Substitutions in a nanobody against an ArsR family regulator

An arginine, next to a lysine in one of the target's loops, marks a site where positive charge lies alongside helical leucines and strand valines. The target is an ArsR family transcriptional regulator from Gammaproteobacteria, possibly a single domain of it, and the binder is a nanobody. Every structure here, and every gain, loss or tie, is computed rather than measured.

Target sequence: MFALKGVLRADTQEKILIYLLTRESGYGSEIAAFYSVAVNPVQKQLARLESDGVVVSHLVGKVRVFQLNPRYPFLEPLKLLLKAALNAYPPALSQALLIKRTRPRQAGKPLVAARTTEE

Starting nanobody: QVQLVETGGGLVQPGGSLRLSCTASGFTLNNSGMYWVRQAPGKGLEWLSGINLSIDLTSYARSVKGRFTISRDNAKNTLYLQMNSLQPDDTAVYFCVKLEYGRGPEPEIEYWGQGTQVTVSS

Here is the predicted structure of the unmutated complex.
């Protein structure tokens, strides 16, 4: 899905920004895996977004984790635009961004009594 | 420590309504991903509705869209599920779940409430 075609130059930029809006943070291979796309274009666009002050990153273990820059001057208008784009997405993609992954959890200690059958 | 407590379940006639509540402690609702699931007798878990509380974006399973509404009250630190037009097939234990996305290589974590029983019967 590329809802902001004509405003954004690449759908990879939209994918990254939507992921960071909805999942709060992410790193290159994680974002690429979520969308089933190549890692190198994602990492290239993350670097560009950071250079332009749209995202920030820091190390968590061996991984550089990105988030939307809370000091970006246009952050709130950007979030509104991204929310509008997200509302145009197919329901299956919107649900995947907003809820738990469908993969079954290992037998858990707390309340995981049964596996979901809809994986 | 994160804790979730569901209330508001009970017995209701077909066509009736209930509002489930999920009161949270150990975190504030204004920055969490949360959802409702249910488990009918002898069946697996069914995801119903979720909300990203940071951006107020909601989603619904097709089976409940138009009948169920997820909402929140930040002052009471409580998530709600308004359930209308209830039918016998809606009979289940209903769970509130907080999803904590993993940061970097860390796995995502789910926190579950104890569940509340909803029974729809004549």
């Amino acid at each position: 899905m590329f809802a902001l075609k004509g405003v954004l130059r690449a759908d990879t930029q939209e994918k990254i920004l939507i992921y960071l809006l909805t999942r709060e943070s992410g790193y290159g291979s994680e974002i690429a895996a979520f969308y089933s796309v190549a890692v190198n274009p994602v990492q290239k666009q993350l670097a560009r977004l950071e250079s332009d002050g749209v995202v920030v990153s820091h190390l968590v273990g061996k991984v550089r984790v990105f988030q939307l820059n809370p000091r970006y001057p246009f952050l709130e208008p950007l979030k509104l635009l991204l929310k509008a784009a997200l509302n145009a997405y197919p329901p299956a993609l919107s649900q995947a961004l907003l809820i738990k992954r469908t993969r079954p959890r290992q037998a858990g200690k707390p309340l995981v009594a049964a596996r979901t059958t809809e994986e | 420590q994160v804790q979730l407590v569901e209330t508001g379940g009970g017995l209701v006639q077909p066509g009736g309504s209930l509002r489930l509540s999920c009161t949270a402690s150990g975190f504030t609702l204004n920055n969490s991903g949360m959802y409702w699931v249910r488990q009918a007798p002898g069946k697996g878990l069914e995801w119903l509705s979720g909300i990203n509380l940071s951006i107020d974006l909601t989603s619904y399973a097709r089976s409940v869209k138009g009948r169920f509404t997820i909402s929140r009250d930040n002052a009471k630190n409580t998530l709600y599920l308004q359930m209308n037009s209830l039918q016998p097939d809606d009979t289940a234990v209903y769970f509130c779940v907080k999803l904590e996305y993993g940061r970097g290589p860390e796995p995502e974590i789910e926190y579950w409430g104890q569940g509340t029983q909803v029974t729809v019967s004549s």

Numbering runs sequentially along each chain and follows no antibody scheme. At the outset, the binder's CDR3 loop forms salt bridges from E108 to that arginine, target R101, and from E110 to target K100. Its CDR2 loop lays I55 and L57 against the target's helices. Each mutant is compared with the parent sequence, meaning the best design up to that point.

Mutant 1. The modeled complex suggests that L57F, in CDR2, tightens binding to the target. The leucine rests on target L86 and L98; the phenylalanine keeps both and also reaches N87 and S94. An aromatic ring probably fills this helical surface more completely. The binder also shifts, bringing its framework W47 against target L98 and its E108 into a salt bridge with target R23. L57F joins the parent sequence.

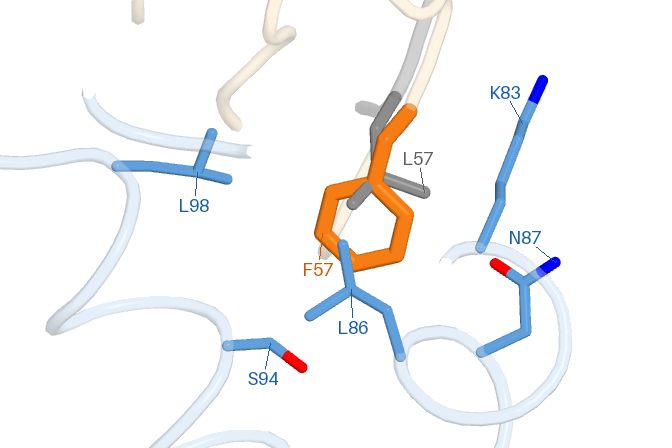
L57F, with the old side chain in gray, the new one in orange, and target K83, L86, N87, S94 and L98 in blue. Only one of the repeated predictions is pictured each time, with dashes for its possible hydrogen bonds; the text goes by what most predictions agree on, which may be fewer bonds.

Mutant 2. Following Y101F, in CDR3, the complex is predicted to be about equally stable. Removing the hydroxyl removes a hydrogen bond to the backbone of target T22, but the ring still lies against target R23 and E24. That bond seems to add little, perhaps because water can satisfy the same groups. The parent sequence is retained.

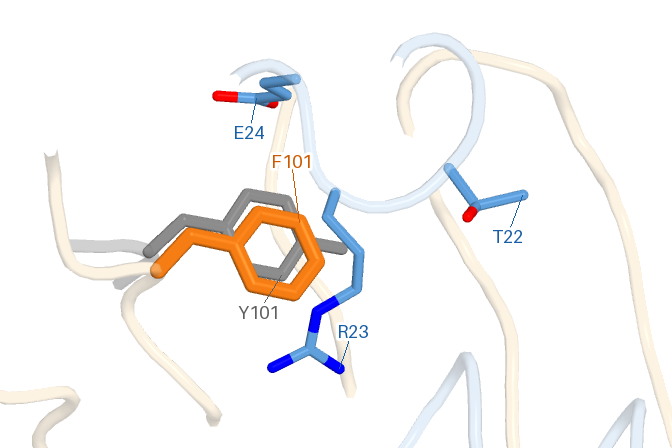
Y101F beside target T22, R23 and E24.

Mutant 3. With E110Q, in CDR3, the binder is expected to bind less tightly. The glutamate lies against target K100, whereas the glutamine finds no lasting partner. The binder moves, and its E108 loses a hydrogen bond to the backbone of target R101. Since glutamate and glutamine are similar in size, the negative charge is probably what suits this basic loop. E110 stays.

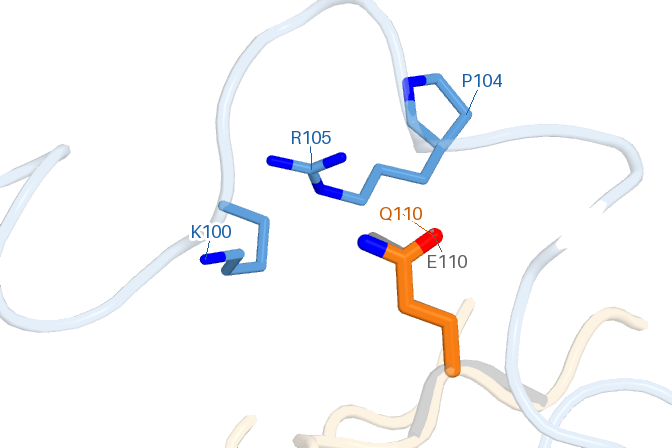
E110Q with target K100, P104 and R105, the old binder superimposed on the new pose.

Mutant 4. The model suggests that G102Q, in CDR3, greatly loosens binding. The glycine only grazes target S25 and R101. The glutamine's backbone gains a hydrogen bond to target K100, but binder L99 leaves that lysine, binder P105 leaves target V60, and binder Y101 loses its bond to target T22. A side chain here may disturb the shape of the loop, and G102 is kept.

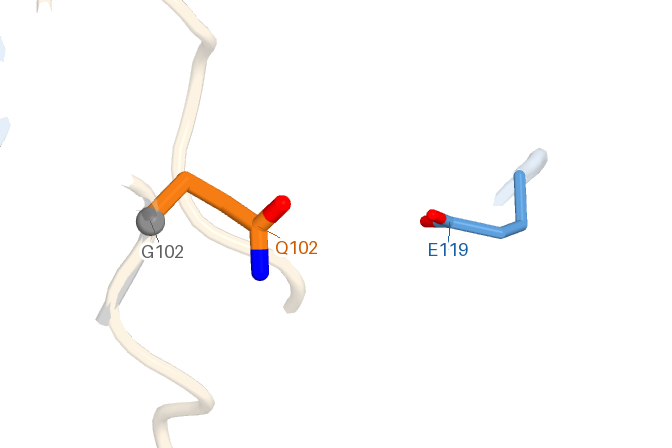
G102Q with target E119, the old binder superimposed on the new pose.

Mutant 5. Following P105V, in CDR3, the modeled complex is much less stable. Proline sits against V60 and V63 on the target's strands, while valine scarcely reaches them, and the binder shifts. Both residues are nonpolar, so the difference probably lies in the proline ring, which restrains the backbone as well as providing a packing surface. P105 remains.

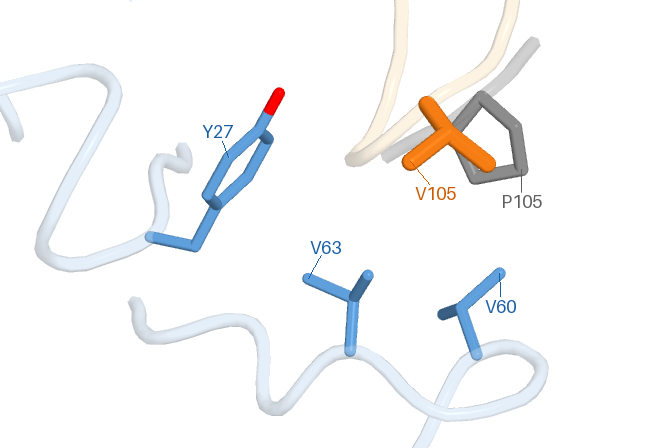
P105V beside target Y27, V60 and V63.

Mutant 6. With R103T and G104T, both in CDR3, the binder is expected to bind far less tightly. In the parent sequence, binder R103 hydrogen bonds to target H58, and G104 brushes target Y27 and V65. The mutant cannot be placed reliably, so its contacts are unknown. Adjacent branched side chains could strain the loop, but neither substitution can be blamed separately, and neither is kept.

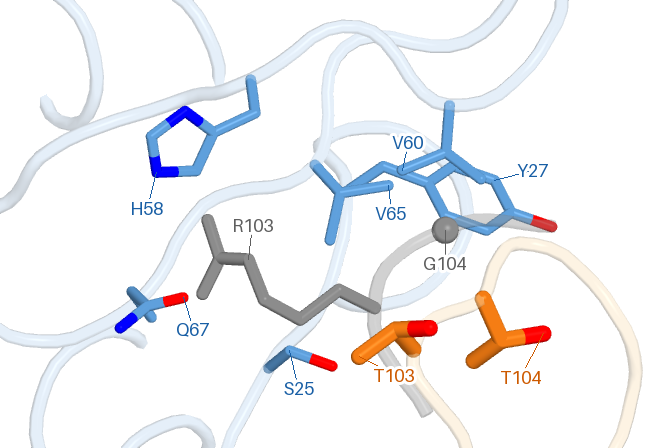
R103T and G104T with target S25, Y27, H58, V60, V65 and Q67.

Mutant 7. The modeled complex suggests that G104R loosens binding considerably. Where glycine made only glancing contact, arginine packs against target V65, hydrogen bonds to the backbone of target S25 and forms a salt bridge with target E30. It also brings positive charge close to target R23, and the binder is displaced. Repulsion, added bulk or the loss of glycine's flexibility may outweigh the new contacts. G104 stays.

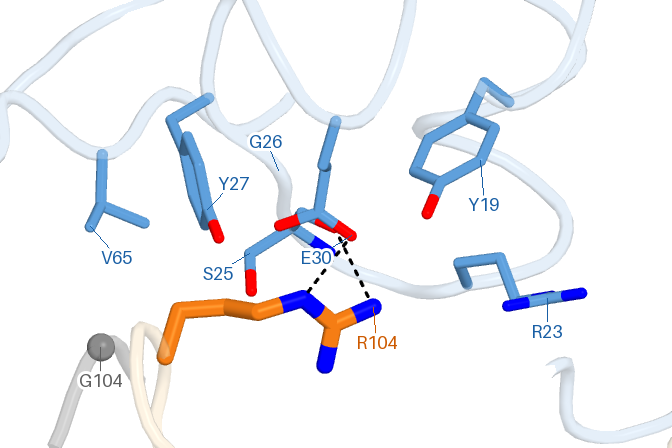
G104R among target R23, S25, Y27, E30 and V65.

Mutant 8. Following E108D, in CDR3, the complex is predicted to be more stable. Aspartate preserves the glutamate's salt bridges to target R23 and R101, its packing against target K100 and R101, and its hydrogen bond to the R101 backbone. In addition, the backbone of binder G102 now bonds to target R101. The shorter acid may draw the loops closer while supplying the same charge. E108D is carried forward with L57F.

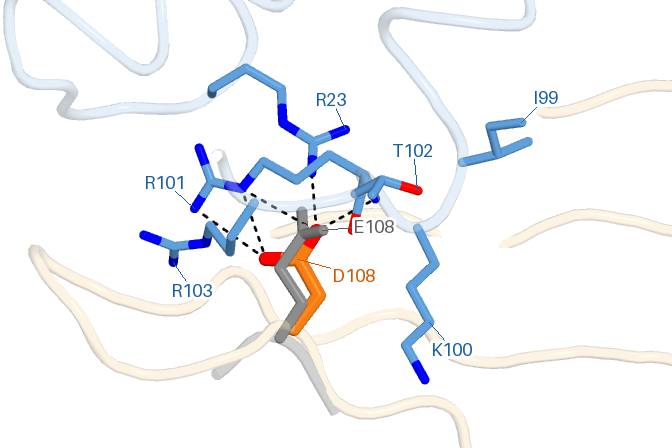
E108D among target R23, I99, K100 and R101.

Mutant 9. With S32K in CDR1 and D56S in CDR2, the binder is expected to bind much less tightly. The lysine trades the backbone hydrogen bond that S32 made to target E24 for a salt bridge. S56 bonds through its backbone to target K83, which D56 hardly met. However, the binder reorients, with W47 leaving target L98 and both G102 and D108 losing hydrogen bonds to target R101. These losses may outweigh the local gains, and the pair is dropped.

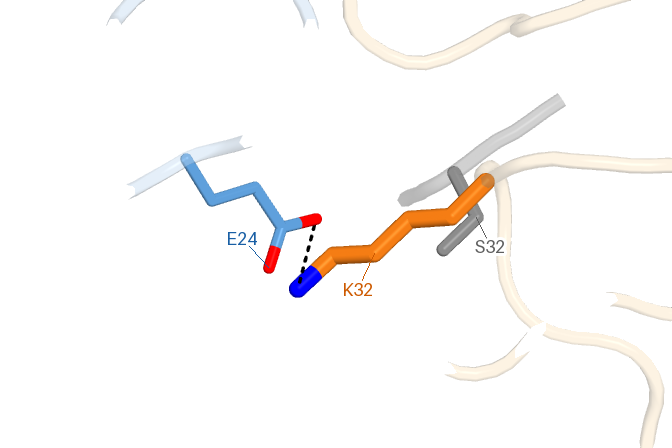
S32K beside target E24.

Mutant 10. The model suggests that R103M with E106Q, both in CDR3, leaves binding essentially unchanged. Methionine replaces the arginine's hydrogen bond to target H58 with packing against target S25, H58, V60 and V65. The backbone of binder residue 106 switches its hydrogen bond from target R103 to target R101. The exchanges may be even, or the substitutions may offset each other. The parent sequence stands.

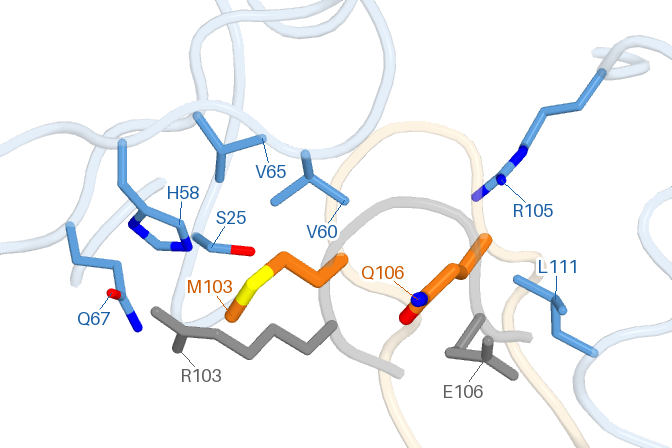
Binder R103M and E106Q with target S25, H58, V60, V65, Q67, R105 and L111.

Mutant 11. Following F57Y and Y101R, the modeled complex is about as stable as before. Tyrosine retains most of the phenylalanine's packing and hydrogen bonds to target S94 and the backbone of target L86. The new arginine bonds to the target backbone at L97 and I99 in place of T22, but it sits near the like charge of target R23, whose salt bridge with binder D108 is lost. Gains and losses plausibly cancel, and neither substitution is adopted.

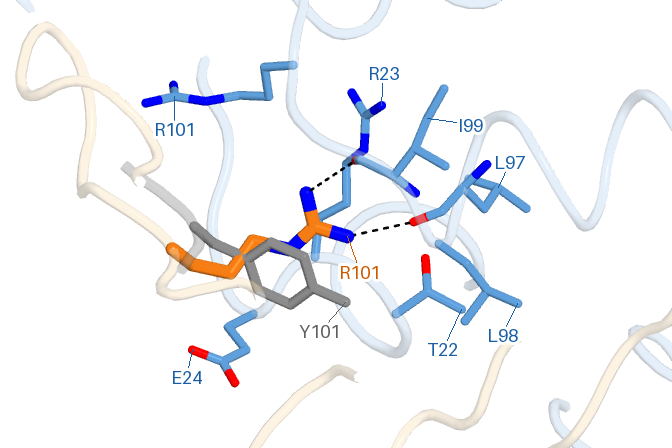
Binder Y101R among target T22, R23, E24, L97, I99 and R101.

Mutant 12. With D108Q, the binder is expected to bind less tightly. The neutral amide gives up the salt bridges to target R23 and R101 and only skims those residues. The binder shifts, and its E110 parts from target K100. Both acids tried at position 108 engage these arginines, which suggests that charge anchors the contact and length refines it. D108 is kept.

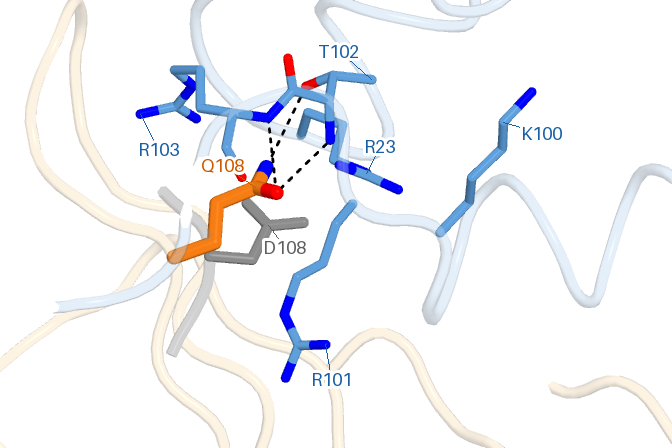
D108Q with target R23, K100 and R101, the old binder superimposed on the new pose.

Mutant 13. The modeled complex suggests that Y35P in CDR1 with G50F in CDR2 sharply loosens binding. Y35 packs against target I99, whereas proline merely grazes target Q95. F50 covers target Q95, L98 and I99, far more than glycine did, but the binder moves and loses hydrogen bonds from S32 to target E24 and from N52 to target T22. Proline may distort the nanobody's strand, or phenylalanine may crowd the interface. Both are discarded.

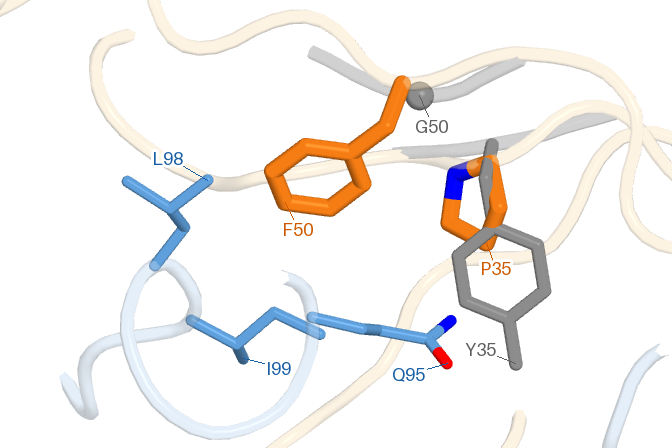
Y35P and G50F with target Q95, L98 and I99, the old binder superimposed on the new pose.

Mutant 14. Following D56L, in CDR2, the complex is predicted to be far less stable. The aspartate makes only slight contact with target K83, and the leucine mutant yields no trustworthy arrangement on the target. The contacts do not explain so large a loss, although longer-range attraction to the lysine may contribute. D56 remains.

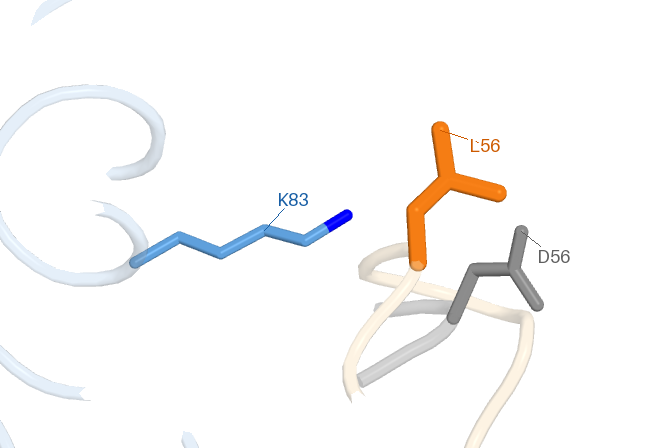
D56L near target K83, the mutant superimposed on the earlier design's pose.

Mutant 15. With S32K alone, the binder is expected to bind less tightly. The backbone hydrogen bond to target E24 disappears, the lysine settles on no partner, and binder W47 leaves target L98. The salt bridge of mutant 9 does not recur. That mutant fares worse against the same parent sequence, suggesting that D56S adds a cost, at least alongside K32. S32 stays.

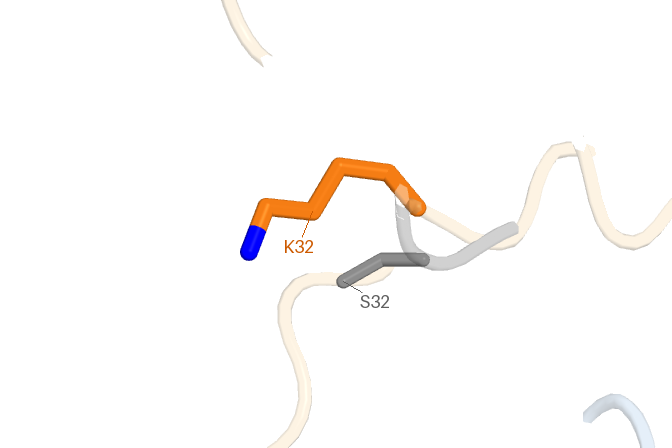
S32K, the old binder superimposed on the new pose, with no target residue near enough to draw.

Mutant 16. The model suggests that N31S in CDR1 with Y101F in CDR3 tightens binding. Either residue at position 31 only brushes target E24, and F101 still packs against target R23 and E24 without the tyrosine's bond to target T22. Target R101 now hydrogen bonds to the binder backbone at G104 and E106 in place of G102. Y101F alone is neutral in mutant 2, which hints at a role for N31S, but that parent sequence lacks E108D, and the contacts do not settle the cause. Both substitutions are carried forward.

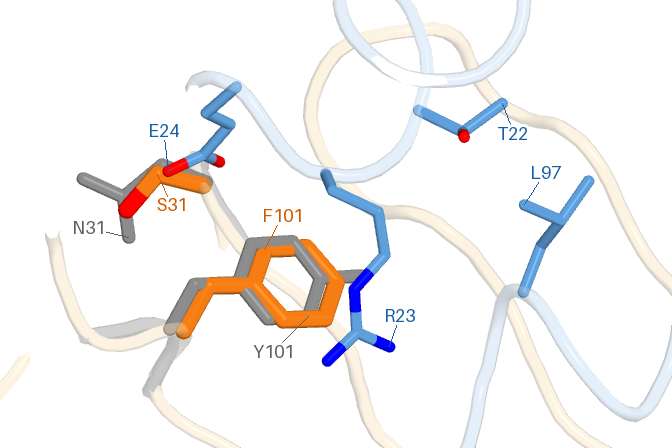
N31S and Y101F with target T22, R23, E24 and L97, the old binder superimposed on the new pose.

Mutant 17. Following G104E, the complex is predicted to be much less stable. The glycine's backbone hydrogen bonds to target R101, while the mutant's position on the target is too uncertain to assign contacts. Arginine also does badly here, as does threonine in a pair, so a need for glycine's small size or backbone freedom is a likelier explanation than charge. G104 is retained.

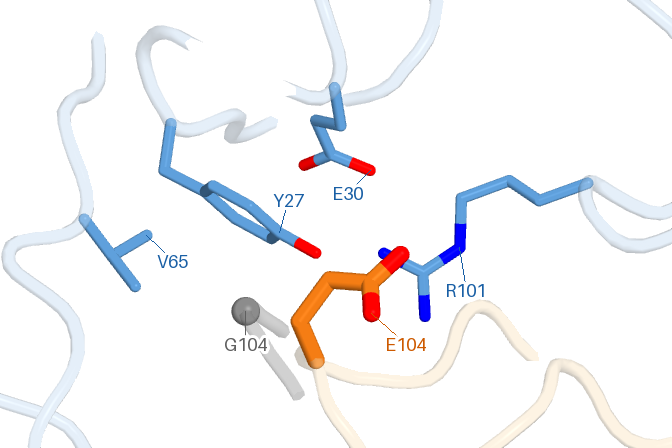
G104E with target Y27, E30, V65 and R101, the mutant superimposed on the earlier design's pose.

The best design overall is mutant 16, which carries N31S, L57F, Y101F and E108D. Its interface is modeled with confidence, and it is predicted to bind far better than the starting nanobody.

Final sequence: QVQLVETGGGLVQPGGSLRLSCTASGFTLNSSGMYWVRQAPGKGLEWLSGINLSIDFTSYARSVKGRFTISRDNAKNTLYLQMNSLQPDDTAVYFCVKLEFGRGPEPDIEYWGQGTQVTVSS

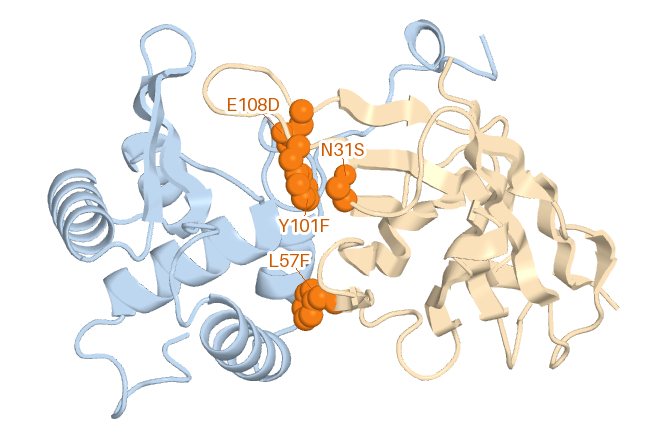
The whole final complex, with the target in pale blue, the binder in pale orange and the side chains that differ from the start as orange spheres.

Against this target, the predictions favor a binder that pairs aromatic packing with well-placed negative charge. An aromatic ring at binder position 57 covers the helical patch around target L86 and L98, supported by binder W47 and I55. A short acid at 108 engages target R23 and R101, and another acid at 110 faces target K100. Binder P105 suits the strand valines, and the ring at binder position 101 needs no hydroxyl to pack against target R23 and E24. Binder positions 103 and 106 tolerate methionine and glutamine together.

The predictions disfavor neutralizing either CDR3 acid or giving binder G102 or G104 a side chain. They also favor keeping binder S32 and D56 and avoiding the combination of Y35P and G50F. In these models, a new local contact is often a poor bargain when it unsettles the rest of the interface.